# Shaping a minibinder for a bacterial PUA-like domain

The target is a bacterial rRNA small subunit methyltransferase F RNA-binding PUA-like domain-containing protein: MPVSPELRQQIIDFYAQQFGIPESFLDGLLIETNKEEVWGATGSLLPGIYSARAVGLRICRNFHGGFKPTSVFLAALGPLVSRSRIDVELDDLRSLLMGQRIAYSGSEAGYVALVYQGDILGCGRCHDGKLHALIPTGRRRELLEILAPHL

The starting binder has 66 residues: MSRERFFEILEEAYEILKEKPLTIKEVKKFFEKNGIEKEEQNEAFIAFLIYVYIVSGLPPKLLKDN

Modelled complex:
């Protein structure tokens, strides 16, 4: 079901504040929730283009302590992400995709975008001087296959 | 415009992107040339990003605007 106007704005603000995604790009999304799962789809501002949602992705999970971004949404909208980016080298990327935590001494905290050679591959989390990936296991396997020529 | 026409526009933009990197402004200019009004270009761009991700399995590669 569609989110309330208040929840909609909180989601848009979260992505603008945490990841620098301009609010104007999200104004046209249909944002719906099913329990804690939040979905976004195009089509609200283009009524003549689709009779149904053309494409949709999970945007985040909504829980009482805030929002947990999905890796798929960050990756797909990667060209719009300007904040909370962590560039990782190949060896560290391999460790992260294998489910390991790596040392992190930078200034970013909380949820971050994992960047490899300019591409956002998904979400990560910084805490207590460590970085780990929040990319689902199946997607991590796909990414390792896509990157195999470079590994 | 029709759904088929819209997806033709997305596919054409993706074919251009395969040949050379584009900025967000250049993609929006392509949308405008193909009849997507300025007020809908941000939503069309999001649809394009999702489309590219679904069909390629990789994040879209675009140049940053200045």
């Amino acid at each position: 079901m569609p989110v309330s106007p208040e929840l909609r704005q909180q989601i848009i603000d979260f992505y603008a504040q945490q990841f620098g995604i301009p609010e104007s790009f999200l104004d046209g999304l249909l944002i719906e929730t099913n329990k804690e799962e939040v979905w976004g789809a195009t089509g609200s501002l283009l009524p003549g283009i689709y009779s149904a949602r053309a494409v949709g992705l999970r945007i985040c999970r909504n829980f009482h302590g805030g929002f947990k971004p999905t890796s798929v949404f960050l990756a797909a909208l990667g060209p719009l992400v300007s904040r909370s980016r962590i560039d990782v080298e190949l060896d560290d990327l391999r460790s992260l995709l294998m489910g390991q935590r790596i040392a992190y001494s930078g200034s970013e905290a909380g949820y971050v975008a994992l960047v490899y050679q300019g591409d956002i591959l998904g979400c990560g989390r910084c805490h207590d001087g460590k970085l780990h990936a929040l990319i689902p296991t199946g997607r991590r396997r796909e990414l390792l296959e896509i990157l195999a020529p470079h590994l | 415009m029709s759904r088929e026409r819209f997806f033709e526009i997305l596919e054409e933009a993706y074919e251009i992107l395969k040949e050379k990197p584009l900025t967000i402004k250049e993609v929006k200019k392509f949308f405008e040339k193909n009849g997507i009004e300025k007020e809908e270009q941000n939503e069309a761009f999001i649809a394009f990003l999702i489309y590219v991700y679904i069909v390629s399995g990789l994040p879209p590669k675009l140049l940053k605007d200045n």

The binder's third helix lies across a largely nonpolar site that includes the target's Phe25, Val55, Leu57, Leu77 and Leu80. Polar contacts flank it at target Ser24, the Gly43–Leu45 loop, Asp119 and Arg139.

All structures and binding changes here are computed by a structure prediction model, not measured. Each design is compared with the template, the best design so far.

## 1. Phe45→Tyr

Problem: Binder Phe45, in the third helix, rests against target Phe25 and Leu80. What does adding a hydroxyl do?

Solution: Predicted binding is much weaker, and the model cannot place the binder reliably. This greasy patch probably offers the hydroxyl nothing to replace its hydrogen bonds with water.

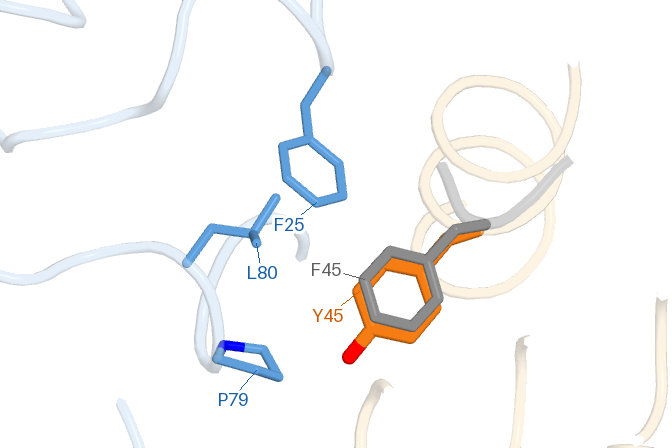
Phe45→Tyr near target Phe25, Pro79 and Leu80, with the old side chain gray, the new one orange and target residues blue. These views use one predicted model apiece and draw its polar contacts as dashes; some don't hold up in repeat predictions, and the text doesn't count them.

## 2. Phe45→Arg

Problem: How does a long, charged side chain fare in place of the same ring, beside target Phe25 and Leu80?

Solution: Predicted affinity falls sharply, again with no dependable docking. Burying a charge among nonpolar side chains is the likely cost.

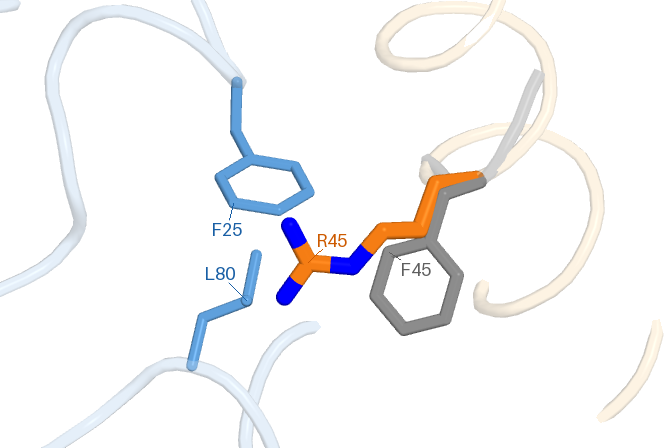
Phe45→Arg, overlaid on the template's pose, near target Phe25 and Leu80.

## 3. Ile46→Leu/Leu58→Gln

Problem: Binder Ile46, in the third helix, touches target Phe25, Thr42 and Leu77, while Leu58, in the following loop, grazes target Ile146. What happens when both change?

Solution: The pair is predicted to impair binding. The new leucine meets target Phe25, Leu26 and Leu29, and the glutamine finds no steady partner. Binder Asn42 loses its hydrogen bond to the target's Ser24 backbone. Leucine's different branching may shift the helix, though either swap could be responsible.

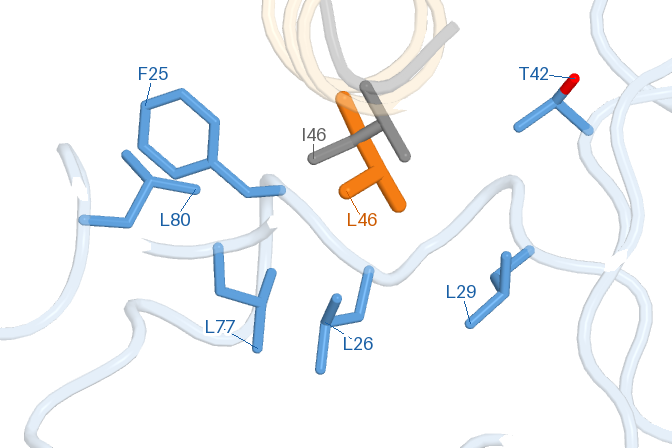
Ile46→Leu among target Phe25, Leu26, Leu29, Thr42 and Leu77.

## 4. Glu43→Val/Leu58→Val

Problem: Binder Glu43, in the third helix, hydrogen-bonds to the backbone of target Gly43, Ser44 and Leu45 and touches target Gly28 and Thr42. What if it and the peripheral Leu58 both become valine?

Solution: The result is a predicted loss. Val43 touches only target Gly28 and Leu45, and Val58 has no lasting contact. A short, nonpolar side chain at 43 may engage the target loop too little, but the two effects cannot be separated.

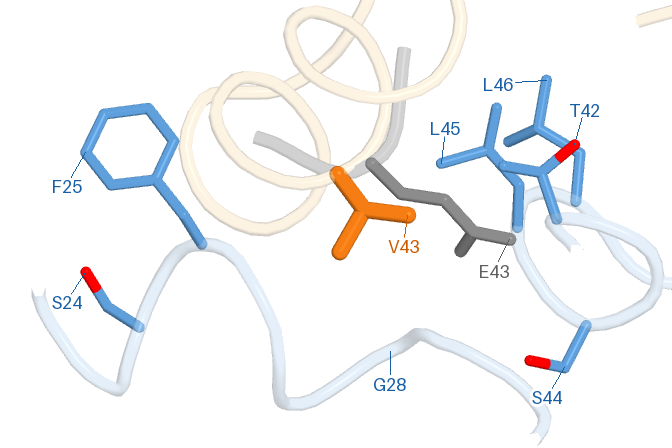
Glu43→Val near target Gly28, Thr42, Ser44 and Leu45.

## 5. Ile24→Phe/Ile46→Leu

Problem: Binder Ile24, in the second helix, only brushes target Phe25 and Leu80. How does a ring there combine with leucine replacing Ile46, which meets target Phe25, Thr42 and Leu77?

Solution: Predicted binding is weaker. The ring reaches target Pro79 and Leu80, while the leucine contacts target Leu29 and Leu77. Binder Asn42 loses the same backbone bond as in design 3, casting suspicion on the shared leucine.

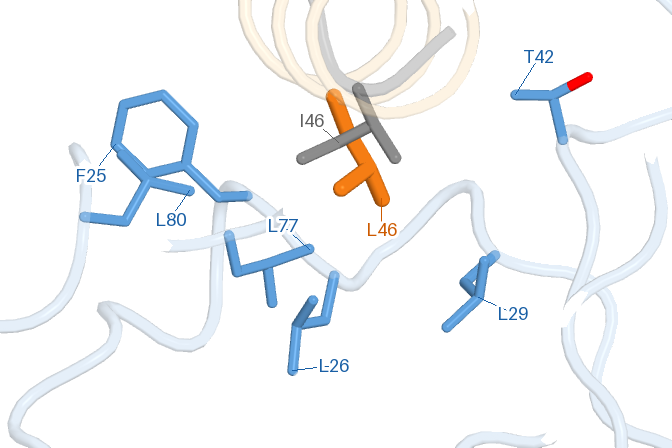
Ile46→Leu near target Phe25, Leu29, Thr42 and Leu77.

## 6. Glu43→Lys

Problem: What does reversing the charge do where binder Glu43 bonds to the target's Gly43–Leu45 backbone?

Solution: Predicted affinity falls. Lysine touches target Gly28 and Leu45 but loses Thr42 and the loop hydrogen bonds. Backbone NH groups suit a carboxylate, so a positive amine is probably a poor match.

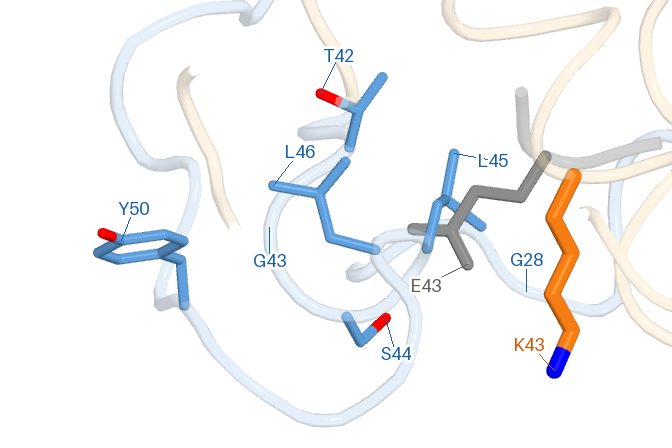
Glu43→Lys beside target Gly28, Thr42, Gly43, Ser44 and Leu45.

## 7. Asn42→His

Problem: Binder Asn42, early in the third helix, hydrogen-bonds to the side chain and backbone of target Ser24 and touches target Phe25. Can histidine stand in?

Solution: The predicted loss is large, and no trustworthy pose emerges. The bulkier ring probably cannot reproduce the amide's bonding geometry.

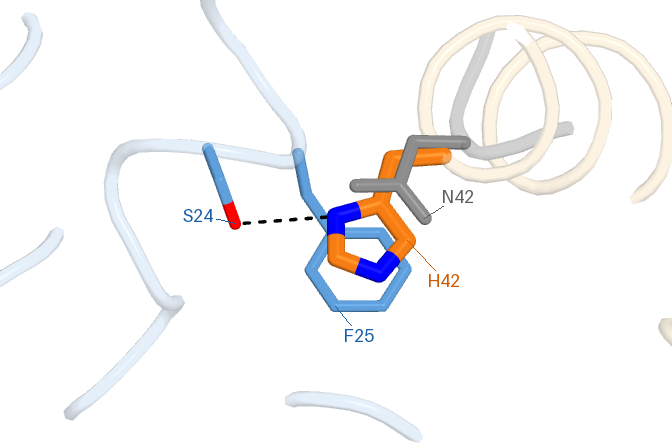
Asn42→His next to target Ser24 and Phe25.

## 8. Glu43→Met/Tyr53→Phe

Problem: In the third helix, binder Glu43 bonds to the target loop, while Tyr53 bonds to target Arg139 and lies against target Val72, Ala75 and Ala76. What if both lose their polar groups?

Solution: Predicted binding is about the same, so the template stays. Met43 touches target Thr42 and Leu45, and Phe53 keeps all of tyrosine's neighbors. Nonpolar packing may offset the missing hydrogen bonds, or the swaps may cancel out.

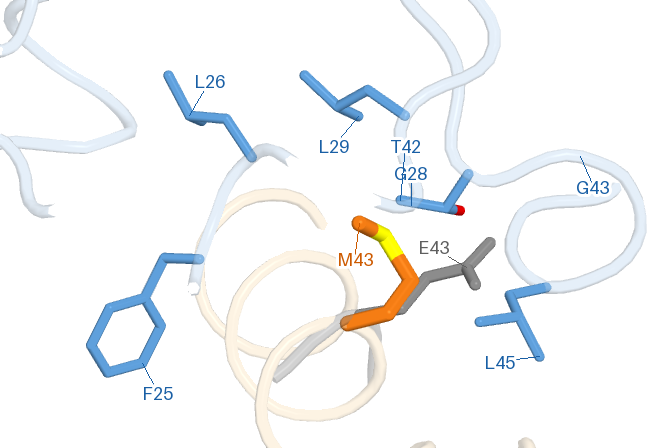
Glu43→Met near target Gly28, Thr42, Gly43 and Leu45.

## 9. Ala47→Gly

Problem: Binder Ala47, midway along the third helix, presses on target Thr42. What follows from removing its methyl group?

Solution: Predicted binding is stronger, and this design becomes the template. Glycine hardly touches the threonine, but binder Glu43, Ile46 and Ile50 now reach target Ser44, Leu29 and Gly56, respectively. Although glycine usually destabilizes helices, the freed space may let this one settle better.

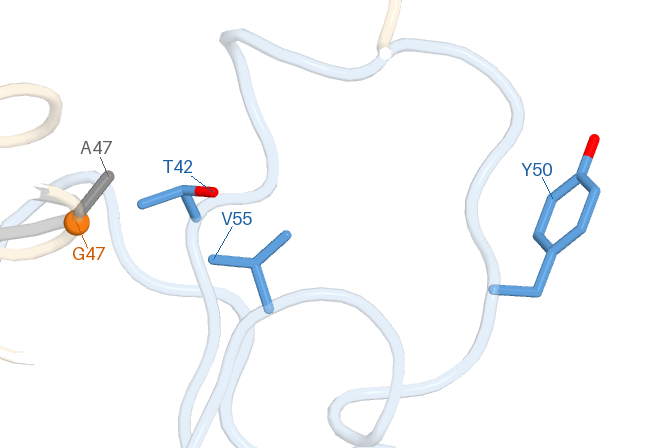
Ala47→Gly near target Thr42, Tyr50 and Val55.

## 10. Glu40→Tyr

Problem: Binder Glu40, near the start of the third helix, leans on target Leu45. How does an aromatic ring compare?

Solution: Predicted affinity rises, and Tyr40 joins Gly47 in the template. Tyrosine touches the same leucine, so the contacts alone do not explain the gain. A ring may cover that nonpolar side chain better than a charged group does.

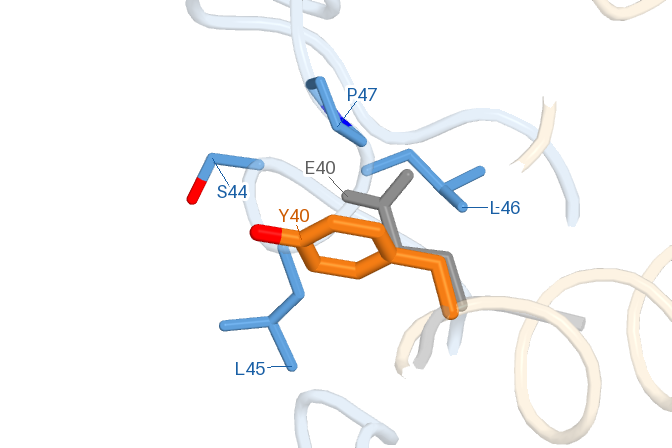
Glu40→Tyr beside target Ser44, Leu45, Leu46 and Pro47.

## 11. Glu43→Met/Leu58→Phe

Problem: Binder Glu43 now touches target Gly28, Thr42 and Leu45 and bonds to the target's Gly43 backbone. Binder Leu58 skims target Arg139 and Ile146. What do methionine and phenylalanine bring?

Solution: Together they are predicted to impair binding. Met43 meets target Gly28, Thr42 and Leu46 without the hydrogen bond. Phe58 reaches target Leu143 and Ile146, but binder Pro59 and Pro60 lose target Asp119 and Ala76. Since methionine was tolerated in design 8, the ring may be disturbing the binder's loop, though the template differs too.

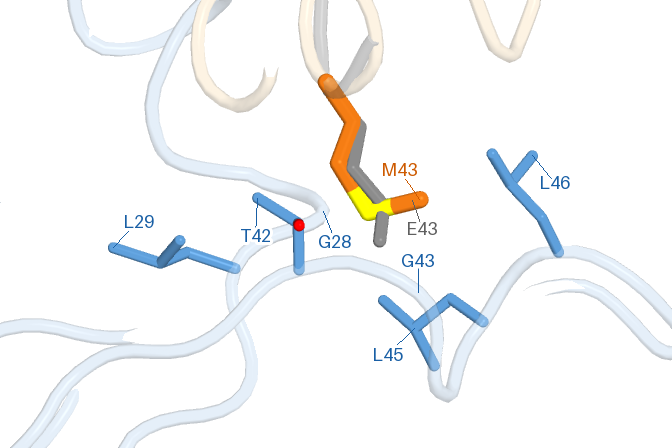
Glu43→Met near target Gly28, Thr42, Gly43 and Leu46.

## 12. Phe7→Tyr/Ile46→Leu

Problem: Binder Phe7, in the first helix, covers target Ala54 and Val55, and binder Ile46 meets target Phe25 and Leu77. How do two conservative swaps fare?

Solution: Predicted binding is far weaker. The tyrosine merely brushes target Tyr50, and the leucine touches only target Thr42. Both nonpolar contact patches are given up, and binder Asn42 again loses its backbone bond, so either swap may contribute.

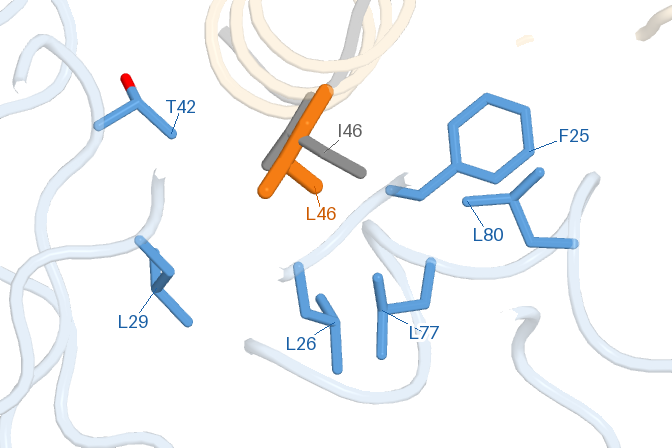
Ile46→Leu near target Phe25, Thr42 and Leu77.

## 13. Phe6→Leu/Phe45→Asn

Problem: Binder Phe6, in the first helix, contacts target Leu46 and Ala54, and binder Phe45 contacts target Phe25 and Leu80. What if both rings give way to smaller side chains?

Solution: Predicted affinity drops steeply, leaving the binder's position uncertain. Asparagine at 45 fits the earlier pattern for polar groups there, but the effect of Leu6 is not isolated.

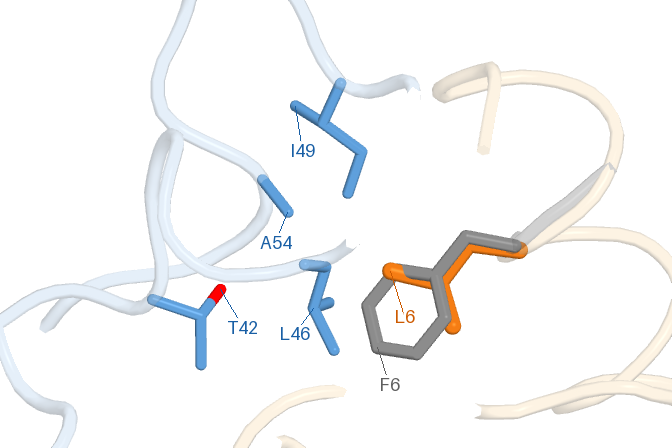
Phe6→Leu, overlaid on the template's pose, near target Thr42, Leu46, Ile49 and Ala54.

## 14. Asn42→Asp/Glu43→Asp

Problem: Binder Asn42 and Glu43 hydrogen-bond to target Ser24 and Gly43, respectively. Can two aspartates do the same work?

Solution: A large predicted loss follows. Asp43 keeps glutamate's contacts, while Asp42 bonds to target Ser24 but no longer to its backbone. Aspartate lacks asparagine's hydrogen-bond donor, which may matter, although this small contact change does not fully explain the drop.

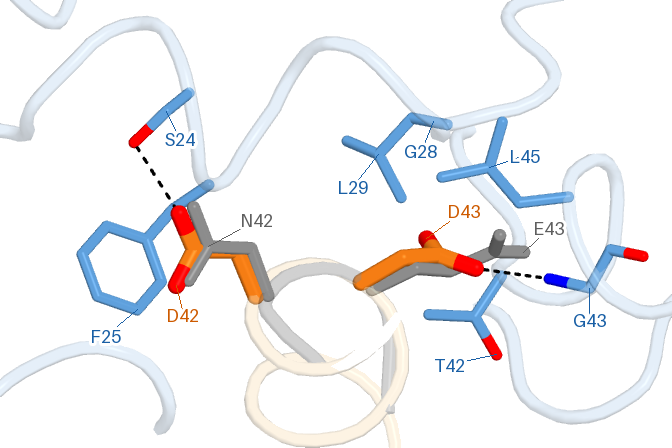
Asn42→Asp/Glu43→Asp near target Ser24, Phe25, Gly28, Thr42, Gly43 and Leu45.

## 15. Ala44→Gln

Problem: Binder Ala44, in the third helix, makes no steady contact with the target. What does a longer, polar side chain do there?

Solution: It is predicted to impair binding severely, and the model settles on no reliable complex. Target contacts offer no explanation; glutamine might disrupt the packing of the binder's own helices.

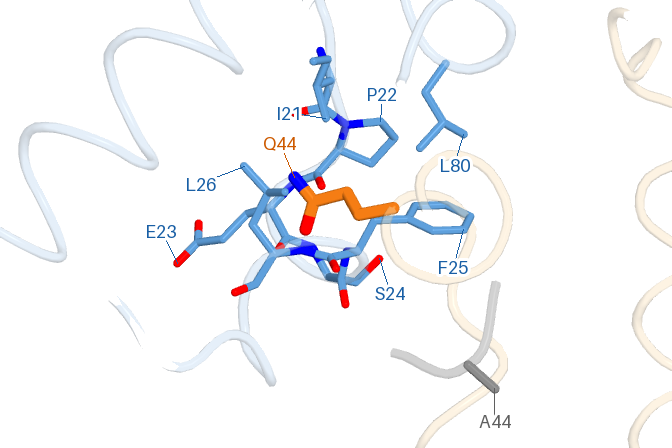
Ala44→Gln, overlaid on the template's pose, with target Pro22, Glu23, Ser24 and Phe25.

## 16. Phe45→Leu

Problem: Can leucine replace the binder ring that touches target Phe25 and Leu80?

Solution: Predicted affinity is essentially unchanged, and the template keeps its ring. Leucine retains target Phe25 but not Leu80. Nonpolar character seems to matter more here than aromaticity.

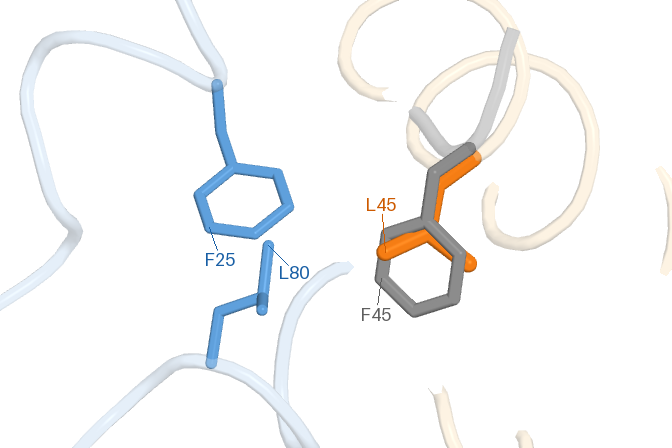
Phe45→Leu beside target Phe25 and Leu80.

## 17. Ile24→Met/Ile50→Met

Problem: Binder Ile24 lightly touches target Phe25, Pro79 and Leu80, while Ile50, in the third helix, sits on target Val55 and Leu57. What do two methionines change?

Solution: The pair brings a predicted gain and enters the template. Met24 rests on target Phe25, and Met50 adds target Gly56 and Phe73 to isoleucine's partners. Binder Arg3, Phe6 and Ile54 also gain contacts. Longer, flexible side chains probably fill the site better, though neither swap can take sole credit.

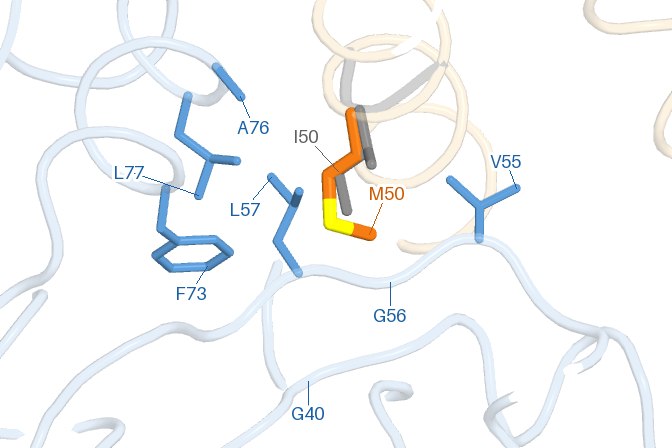
Ile50→Met among target Val55, Gly56, Leu57 and Phe73.

## 18. Phe45→Leu

Problem: With the methionines in place, binder Phe45 still touches target Phe25 and Leu80. How does leucine fare in this setting?

Solution: Predicted binding holds level, and the swap is not kept. Leucine again meets only target Phe25, while binder Met24 picks up target Leu80, perhaps covering the vacated surface.

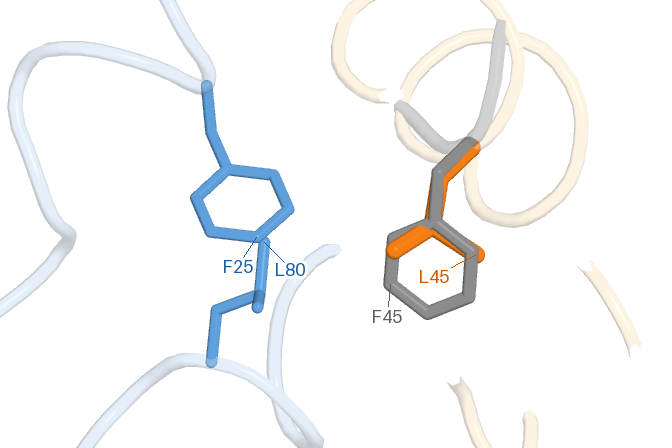
Phe45→Leu with target Phe25 and Leu80.

## 19. Glu43→Lys/Met50→Phe

Problem: Binder Glu43 bonds along the target's Gly43–Leu45 loop, and Met50 contacts target Val55, Gly56, Leu57 and Phe73. What happens with lysine and phenylalanine in their places?

Solution: Predicted affinity falls sharply. Phe50 adds target Leu29, Thr42 and Leu77, but Lys43 loses the hydrogen bonds and binder Tyr40 slips off target Ser44 and Leu45. Binder Lys64 also nears the like-charged target Arg85. Lysine alone already brought a predicted loss, and the rigid ring may add crowding.

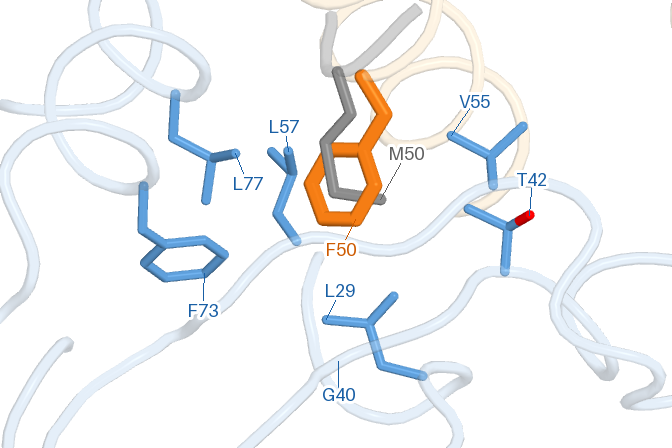
Met50→Phe among target Leu29, Thr42, Val55, Leu57, Phe73 and Leu77.

## What this target wants

Design 17 is the best overall, carrying Ile24→Met/Glu40→Tyr/Ala47→Gly/Ile50→Met, with much stronger predicted binding than the start.

Its sequence is: MSRERFFEILEEAYEILKEKPLTMKEVKKFFEKNGIEKEYQNEAFIGFLMYVYIVSGLPPKLLKDN

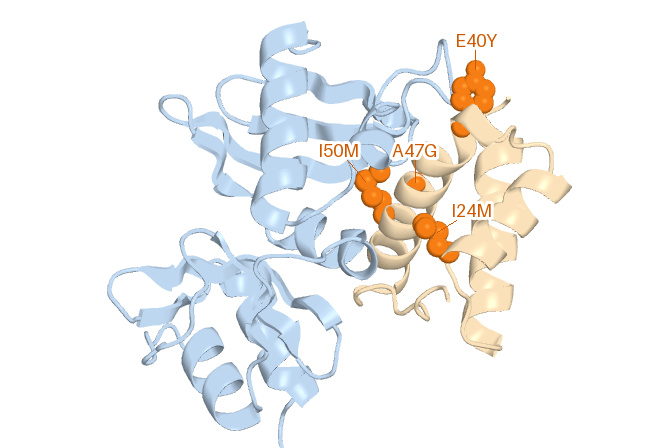
The final complex, with the target pale blue, the binder pale orange and side chains that differ from the start as orange spheres.

The predictions favor a third helix with a closely fitted nonpolar face. On the binder, that means phenylalanine or leucine at 45 against target Phe25, isoleucine at 46, and tiny glycine at 47 opposite target Thr42. Methionines at 24 and 50 are favored as a pair, as is tyrosine at 40 over target Leu45. Binder Phe6, Phe7 and Tyr53 extend the packing.

At the polar edge, the predictions favor binder Asn42 for target Ser24 and binder Glu43 for the neighboring target loop, although methionine at 43 is tolerated in one combination.

They argue against polar or charged groups at binder position 45, histidine at 42, lysine at 43, paired aspartates at 42 and 43, and glutamine at 44, even though that position has no steady target contact. Leucine at 46 and changes at 58 appear only in paired swaps with predicted losses, so both deserve caution.